# A minibinder for ureidoglycolate hydrolase, one substitution at a time

We start with an 80-residue minibinder that lays its first helix across a sheet of the target, ureidoglycolate hydrolase from Nitratireductor, and pairs its first strand with that sheet's edge.

Starting design: SEDEESFQELLNAGKYVLSSIPQYLREKLAAAEDDGSDSAKVTMILEDDDSNIVEEKEFEQDKKGNLTSKGKRYKKPKKQ

Target: MDAIATGLEAVPLTPEAFEPFGIAFPLDCPGSSAPLVSYERAHPGLDLPRLTTTRLEPSSLPVRIGRMEYHPYSSQTFIPLSCSRYLIAVAPRAVDGAPDLRQVRCFHGTARCGVHYAAGVWHASMVALEEPARFAVQMWRGEAVENDVFLDLAEAITCNGLRGEPGDPT

Here is the predicted structure of the unmutated complex.
Amino acid sequence: MDAIATGLEAVPLTPEAFEPFGIAFPLDCPGSSAPLVSYERAHPGLDLPRLTTTRLEPSSLPVRIGRMEYHPYSSQTFIPLSCSRYLIAVAPRAVDGAPDLRQVRCFHGTARCGVHYAAGVWHASMVALEEPARFAVQMWRGEAVENDVFLDLAEAITCNGLRGEPGDPT
Amino acid sequence: SEDEESFQELLNAGKYVLSSIPQYLREKLAAAEDDGSDSAKVTMILEDDDSNIVEEKEFEQDKKGNLTSKGKRYKKPKKQ
């Protein structure tokens, strides 16, 4: 159920379920490639490969999502450095370019799984659950390139709970 | 120290994202083919938790695909 009115439950982050939005990749498997993740750069002004960290204080369920963003010209990668559990939310693009709020998906993951958003994918800010978290974040930047698009939602989406075990192989 | 451990964590995470550097440099070399350049360069910025720059890493790739790097590590992180 992706409806705005009743809220959502986050399902385990798996590569298969995440495939329309990017790549979820294991971090602790022998032979896991760091990605051979396709790094999209669709603008020649994106000339600064930037690797940063971010610190997230934990939030409690239910999680309220009032803002979404996308990066039109680059992908973005999040790699857990320390984390118990995190929540992400994504939406496909509607025909008018806005996030299709009827098809929002929420996922939960652990430190065993990184996230790679494809360029143009609407997503909410990552949320740490249970404990503070730190992530390494990679995204190509360019001083003269407007590569951050934000939308404050007229009506917030709520993720009410988690389903299943994160990182459980299928 | 804590600072060294945090930096090593960032470098270890970098192994998951650095594959785009050679791709970018190959594109840059192809775009500059008529100016006589034998190599292309790009500088990666590494930042700590407080958005201070702790290292700049310059990557250079030649037309044969050889990739080299050198870094400038700040002894005191700079606030941005």

Along the binder's helix, Leu10, Ala13, Tyr16, Val17, Ile21 and Tyr24 rest on the target, flanked by salt bridges from Glu9 to target Arg134 and from Glu27 to target Arg41. The binder's strand makes backbone hydrogen bonds with target Pro49 and Leu51. Every structure and every effect on binding here is computed by a model, not measured.

## p.Ile45Trp

We first put tryptophan in the pairing strand, and predicted binding is weaker. Binder Ile45 touches target Leu48 while its backbone bonds to Pro49 and Leu51. The mutant cannot be placed reliably, so we can only infer that a compact, strand-favoring side chain fits this edge better than a bulky ring.

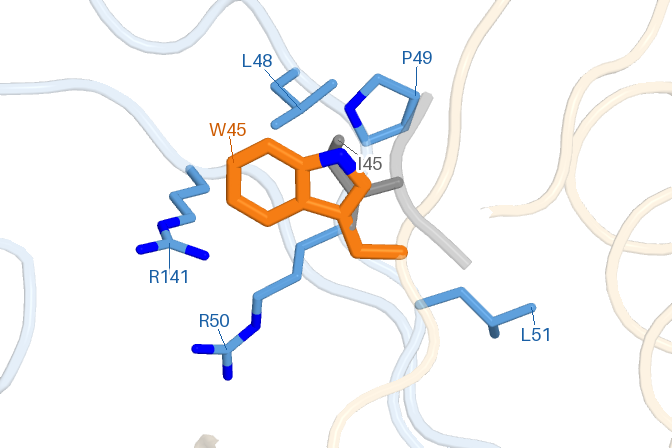
The p.Ile45Trp site, with the old side chain gray, the new one orange, and target residues, including Leu48, Pro49 and Leu51, blue. Only one of the repeated predictions is pictured each time, with dashes for its possible hydrogen bonds; the text goes by what most predictions agree on, which may be fewer bonds.

## p.Met44Val

Next door, p.Met44Val also gives a poorer predicted binder. Methionine lies against target Pro49, and with valine the binding arrangement becomes uncertain. Valine generally suits strands, so the trouble may be its shorter reach.

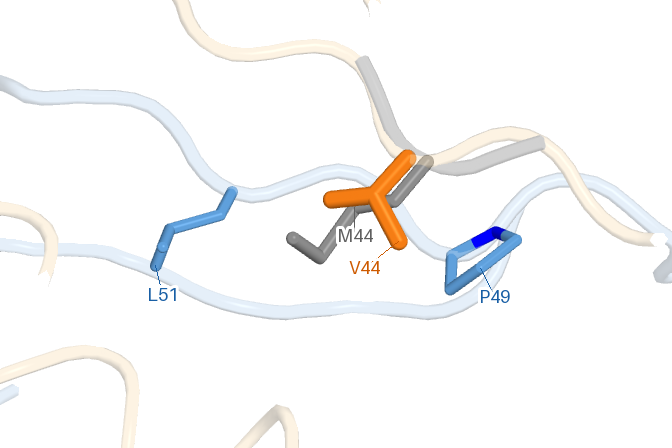
The p.Met44Val site beside target Pro49 and Leu51.

## p.Tyr24Leu

Over on the helix, p.Tyr24Leu is predicted to weaken binding. The tyrosine meets target Arg41, Asp47 and Trp140, a partly charged, partly aromatic patch that plausibly suits a flat ring with a polar tip. The leucine mutant has no dependable structure to inspect, and the starting design remains the current lead.

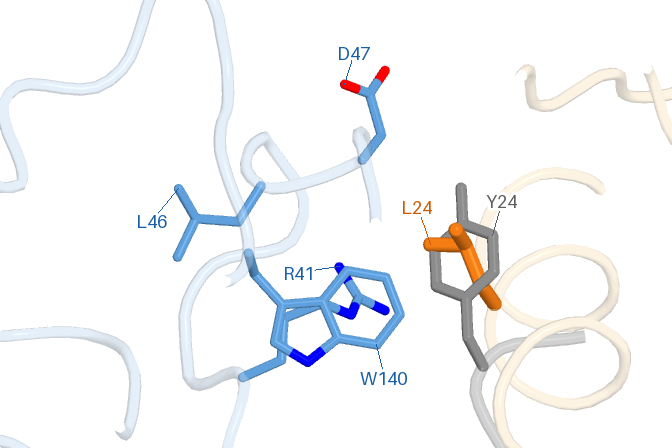
The p.Tyr24Leu site with target Arg41, Asp47 and Trp140.

## p.Asp49Glu

With p.Asp49Glu, in the loop after the binder's strand, predicted affinity rises. Aspartate hydrogen-bonds to target Thr53 and pairs with Arg134. Glutamate, one carbon longer, rests against Thr53 and forms its salt bridge with Arg55. Binder Glu47 also gains a backbone bond to target Thr53, so extended strand pairing may contribute. We carry this substitution forward.

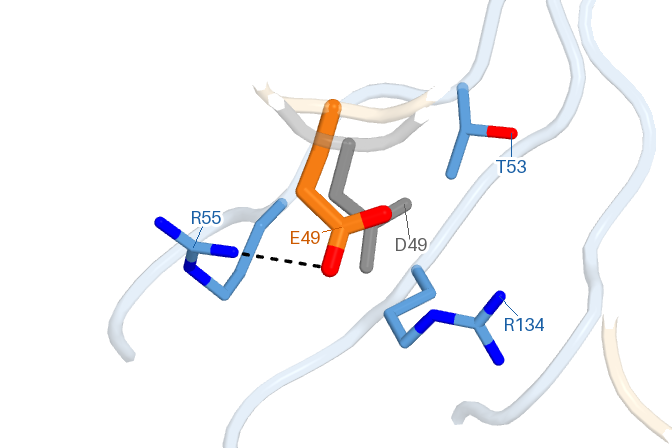
The p.Asp49Glu site among target Thr53, Arg55 and Arg134.

## p.Ser19Ile

The helix mutant p.Ser19Ile is a far poorer predicted binder than the current lead. Serine only grazes target Leu36, yet isoleucine leaves the complex without a trustworthy arrangement. So faint a contact explains little, though a larger, branched side chain might crowd the target.

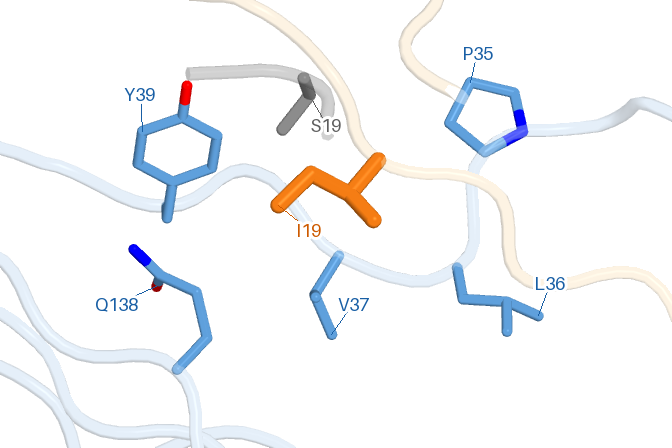
The p.Ser19Ile site near target Pro35, Leu36, Val37 and Tyr39.

## p.Gln61Met

In the binder's second strand, p.Gln61Met is predicted to strengthen binding. Neither the polar glutamine nor the hydrophobic methionine stays in touch with the target, so the contacts do not explain the gain. Met61 joins the current lead.

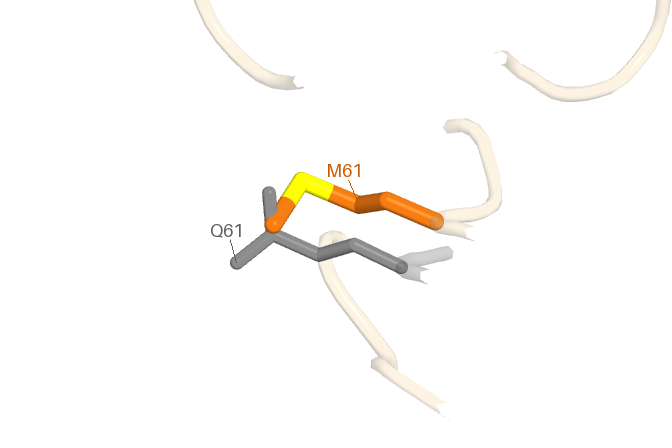
The p.Gln61Met site, with no target residue near enough to draw.

## p.Pro22Glu

Predicted binding is stronger again with p.Pro22Glu. Neither residue consistently contacts the target, and the binder even loses packing elsewhere, at Ser20 with target Trp140 and at Ile45 with target Leu48. Proline lacks the backbone hydrogen that a helix uses for bonding, so replacing it may steady the binding helix. We keep Glu22.

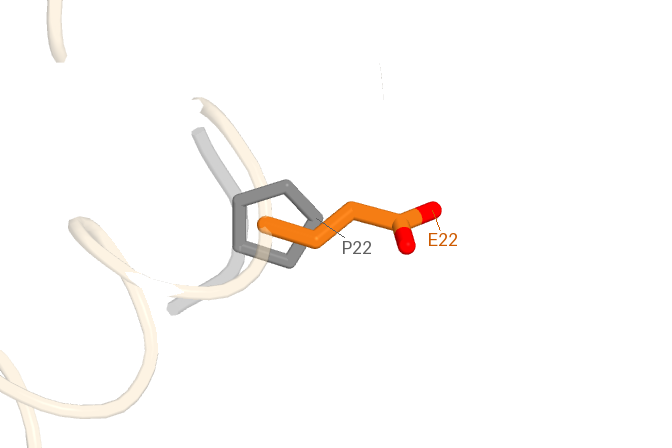
The p.Pro22Glu site, with no target residue in range.

## p.Tyr16Ser

When we shrink a helix side chain with p.Tyr16Ser, predicted affinity falls sharply. In the current lead, the tyrosine lies against target Leu27 and Ile79 and hydrogen-bonds to the backbone of Asp28. Serine trades all this for a hydrogen bond to target Tyr39, while binder Gln23 and Glu47 lose hydrogen bonds. The new polar contact apparently cannot make up for an uncovered hydrophobic patch.

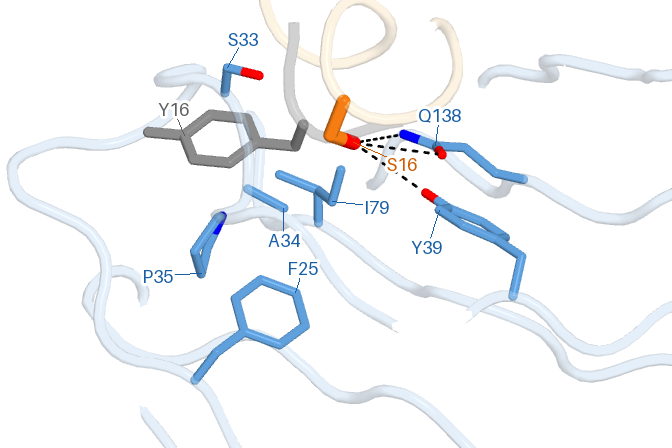
The p.Tyr16Ser site with target Phe25, Pro35, Tyr39 and Ile79.

## p.Tyr16Trp

A larger ring at the same position, p.Tyr16Trp, also makes predicted binding much weaker. Tryptophan retains target Leu27 and Ile79 and reaches Phe25, but lacks the bond to Asp28. Elsewhere, binder Glu47 gains contact with target Arg50, and binder Leu46 leaves target Leu51. Hydrophobic coverage alone seems insufficient, and both mutants suggest that tyrosine's size and hydroxyl matter together.

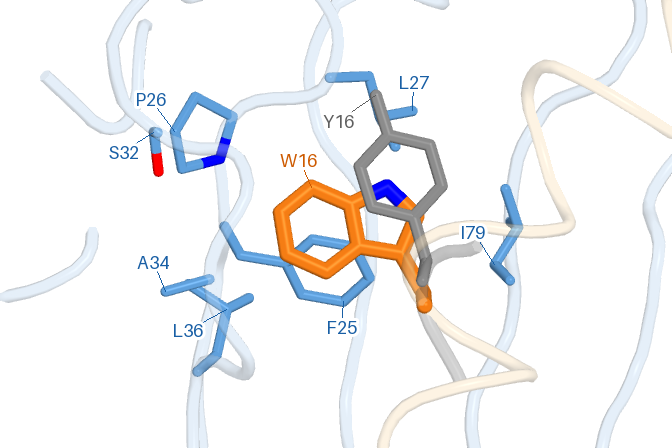
The p.Tyr16Trp site with target Phe25, Leu27 and Ile79.

## p.Tyr24Arg

Farther along the helix, p.Tyr24Arg is predicted to weaken binding greatly. Like tyrosine, arginine touches target Arg41 and Trp140, and it adds a salt bridge to Asp47. However, it brings a positive charge close to Arg41, and binder Leu10 and Ile21 lose packing, while Ser20 swaps its hydrogen bond to target Trp140 for simple contact. Repulsion may add to the cost of losing the ring, which leucine also lacks. Tyr24 stays.

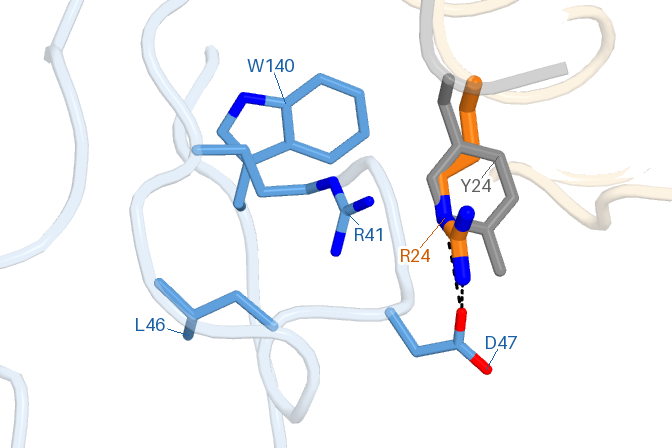
The p.Tyr24Arg site facing target Arg41, Asp47 and Trp140.

## p.Glu49Pro

Back in the loop, p.Glu49Pro gives a better predicted binder. In the current lead, glutamate touches target Thr53 and Arg55, its salt bridge now going to Arg134. Proline keeps only Thr53. Meanwhile, binder Ser6 gains a hydrogen bond to target Arg134, and binder Leu10 settles against target Thr52 and Thr53, although binder Glu47 gives up some contact there.

Charge therefore looks dispensable at this position. Both glutamate and proline may help by adjusting how the neighboring parts sit. We carry Pro49 forward.

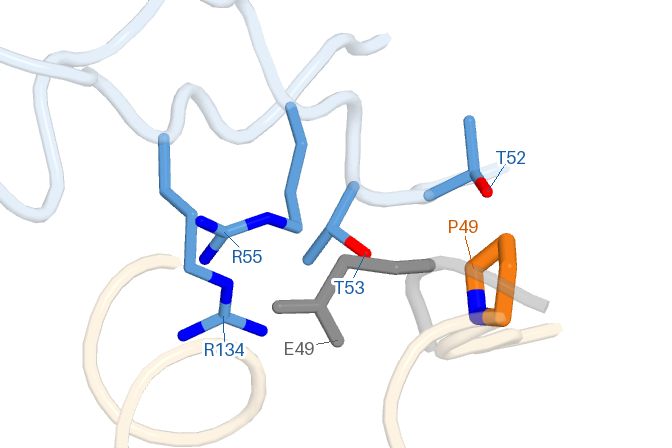
The p.Glu49Pro site with target Thr52, Thr53, Arg55 and Arg134.

## p.Glu9Trp

Predicted affinity falls with p.Glu9Trp, early in the helix. The salt bridge to target Arg134 gives way to packing against Leu81 and Ser82, and binder Glu47 and Pro49 lose contacts with the target's edge strand. Complementary charge seems more useful here than added bulk, so Glu9 remains.

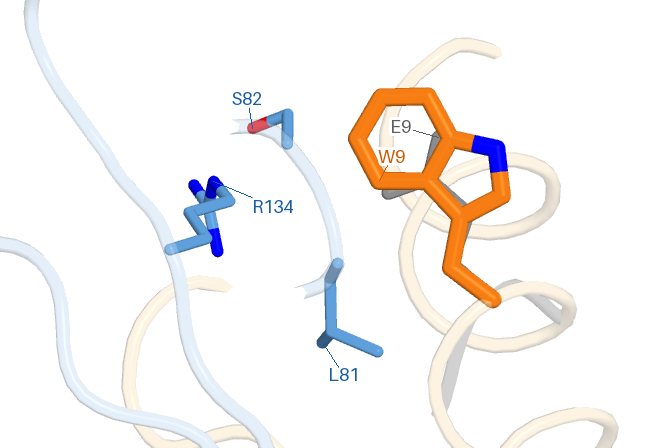
The p.Glu9Trp site beside target Leu81, Ser82 and Arg134.

## p.Val42Leu

In the pairing strand, p.Val42Leu leaves predicted binding about the same. Both side chains nestle against target Pro49 and Trp140, though with leucine, binder Ser20 loses its hydrogen bond to that tryptophan. The patch appears to accept either hydrophobic residue, and we retain valine.

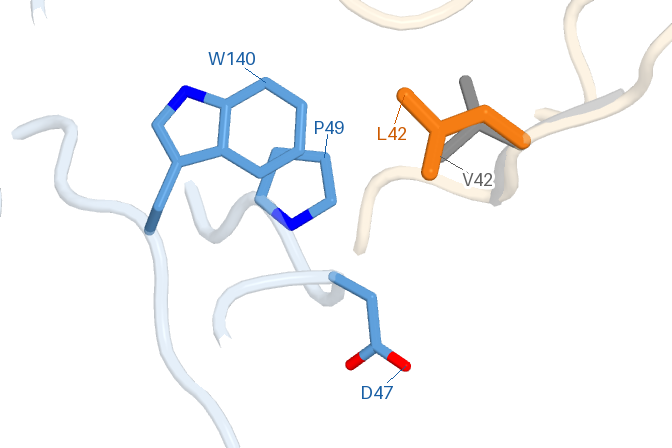
The p.Val42Leu site against target Pro49 and Trp140.

## p.Asp50Glu

Lengthening a loop acid with p.Asp50Glu hardly moves predicted affinity. Glutamate preserves aspartate's salt bridge to target Arg134 and adds one to Arg55. Exposed charge pairs compete with water, which may be why the addition brings no clear benefit. The current lead is unchanged.

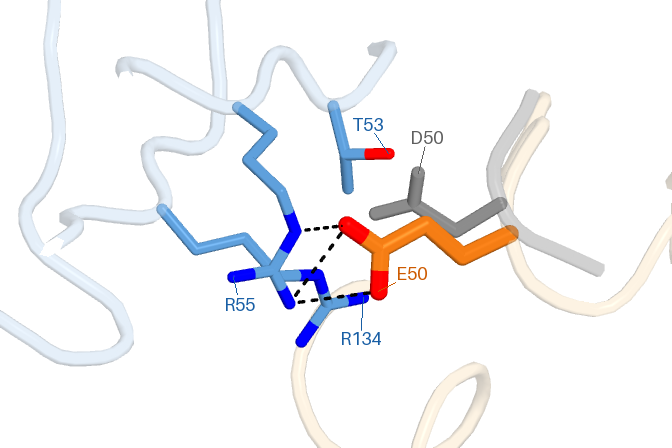
The p.Asp50Glu site with target Arg55 and Arg134.

## p.Asp50Tyr

The mutant p.Asp50Tyr is likewise about as good a predicted binder as the current lead. Tyrosine gives up the salt bridge, lies along target Thr53, Thr54 and Arg55, and hydrogen-bonds to the backbone of Arg55. Binder Leu10 and Asp48 lose contacts, so gains and losses may cancel. We keep Asp50.

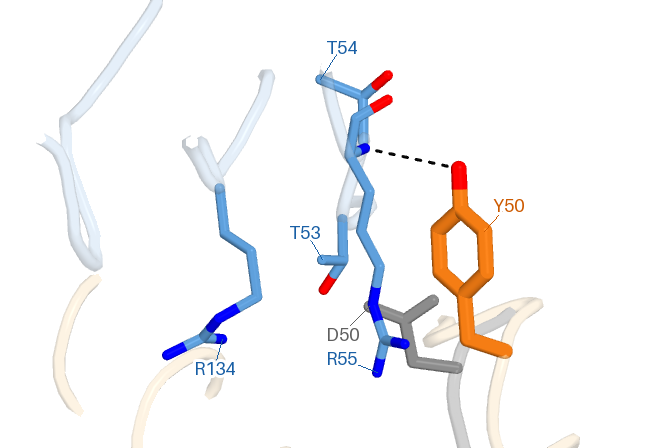
The p.Asp50Tyr site along target Thr53, Thr54 and Arg55.

## The resulting design and what the target wants

The best design overall carries p.Pro22Glu/p.Asp49Pro/p.Gln61Met. Its interface is modelled with confidence, and its predicted binding is far stronger than that of the start.

Final design: SEDEESFQELLNAGKYVLSSIEQYLREKLAAAEDDGSDSAKVTMILEDPDSNIVEEKEFEMDKKGNLTSKGKRYKKPKKQ

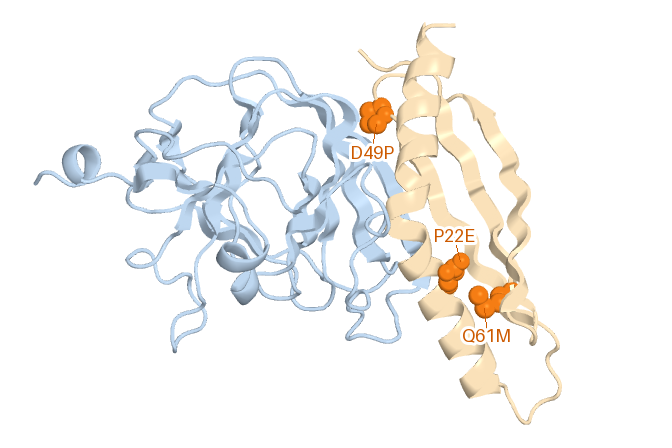
The final complex, with the target pale blue, the binder pale orange and the side chains that differ from the start as orange spheres.

So what does this target want? The predictions favor a binder helix with Tyr16 against target Leu27 and Ile79, Tyr24 against target Arg41, Asp47 and Trp140, and an acid at position 9 facing target Arg134. Binder Leu10, Ala13, Val17 and Ile21 supply further hydrophobic packing, though no mutant tests them. On the binder's pairing strand, the predictions favor Met44 and Ile45, with either valine or leucine at position 42.

Proline is preferred at binder loop position 49 but disfavored at helix position 22. Position 50 accepts an acid or tyrosine, and Met61 is favored for reasons the contacts leave open. The predictions argue against replacing either helix tyrosine with the residues tried, shortening Met44, or adding bulk at binder positions 9, 19 and 45.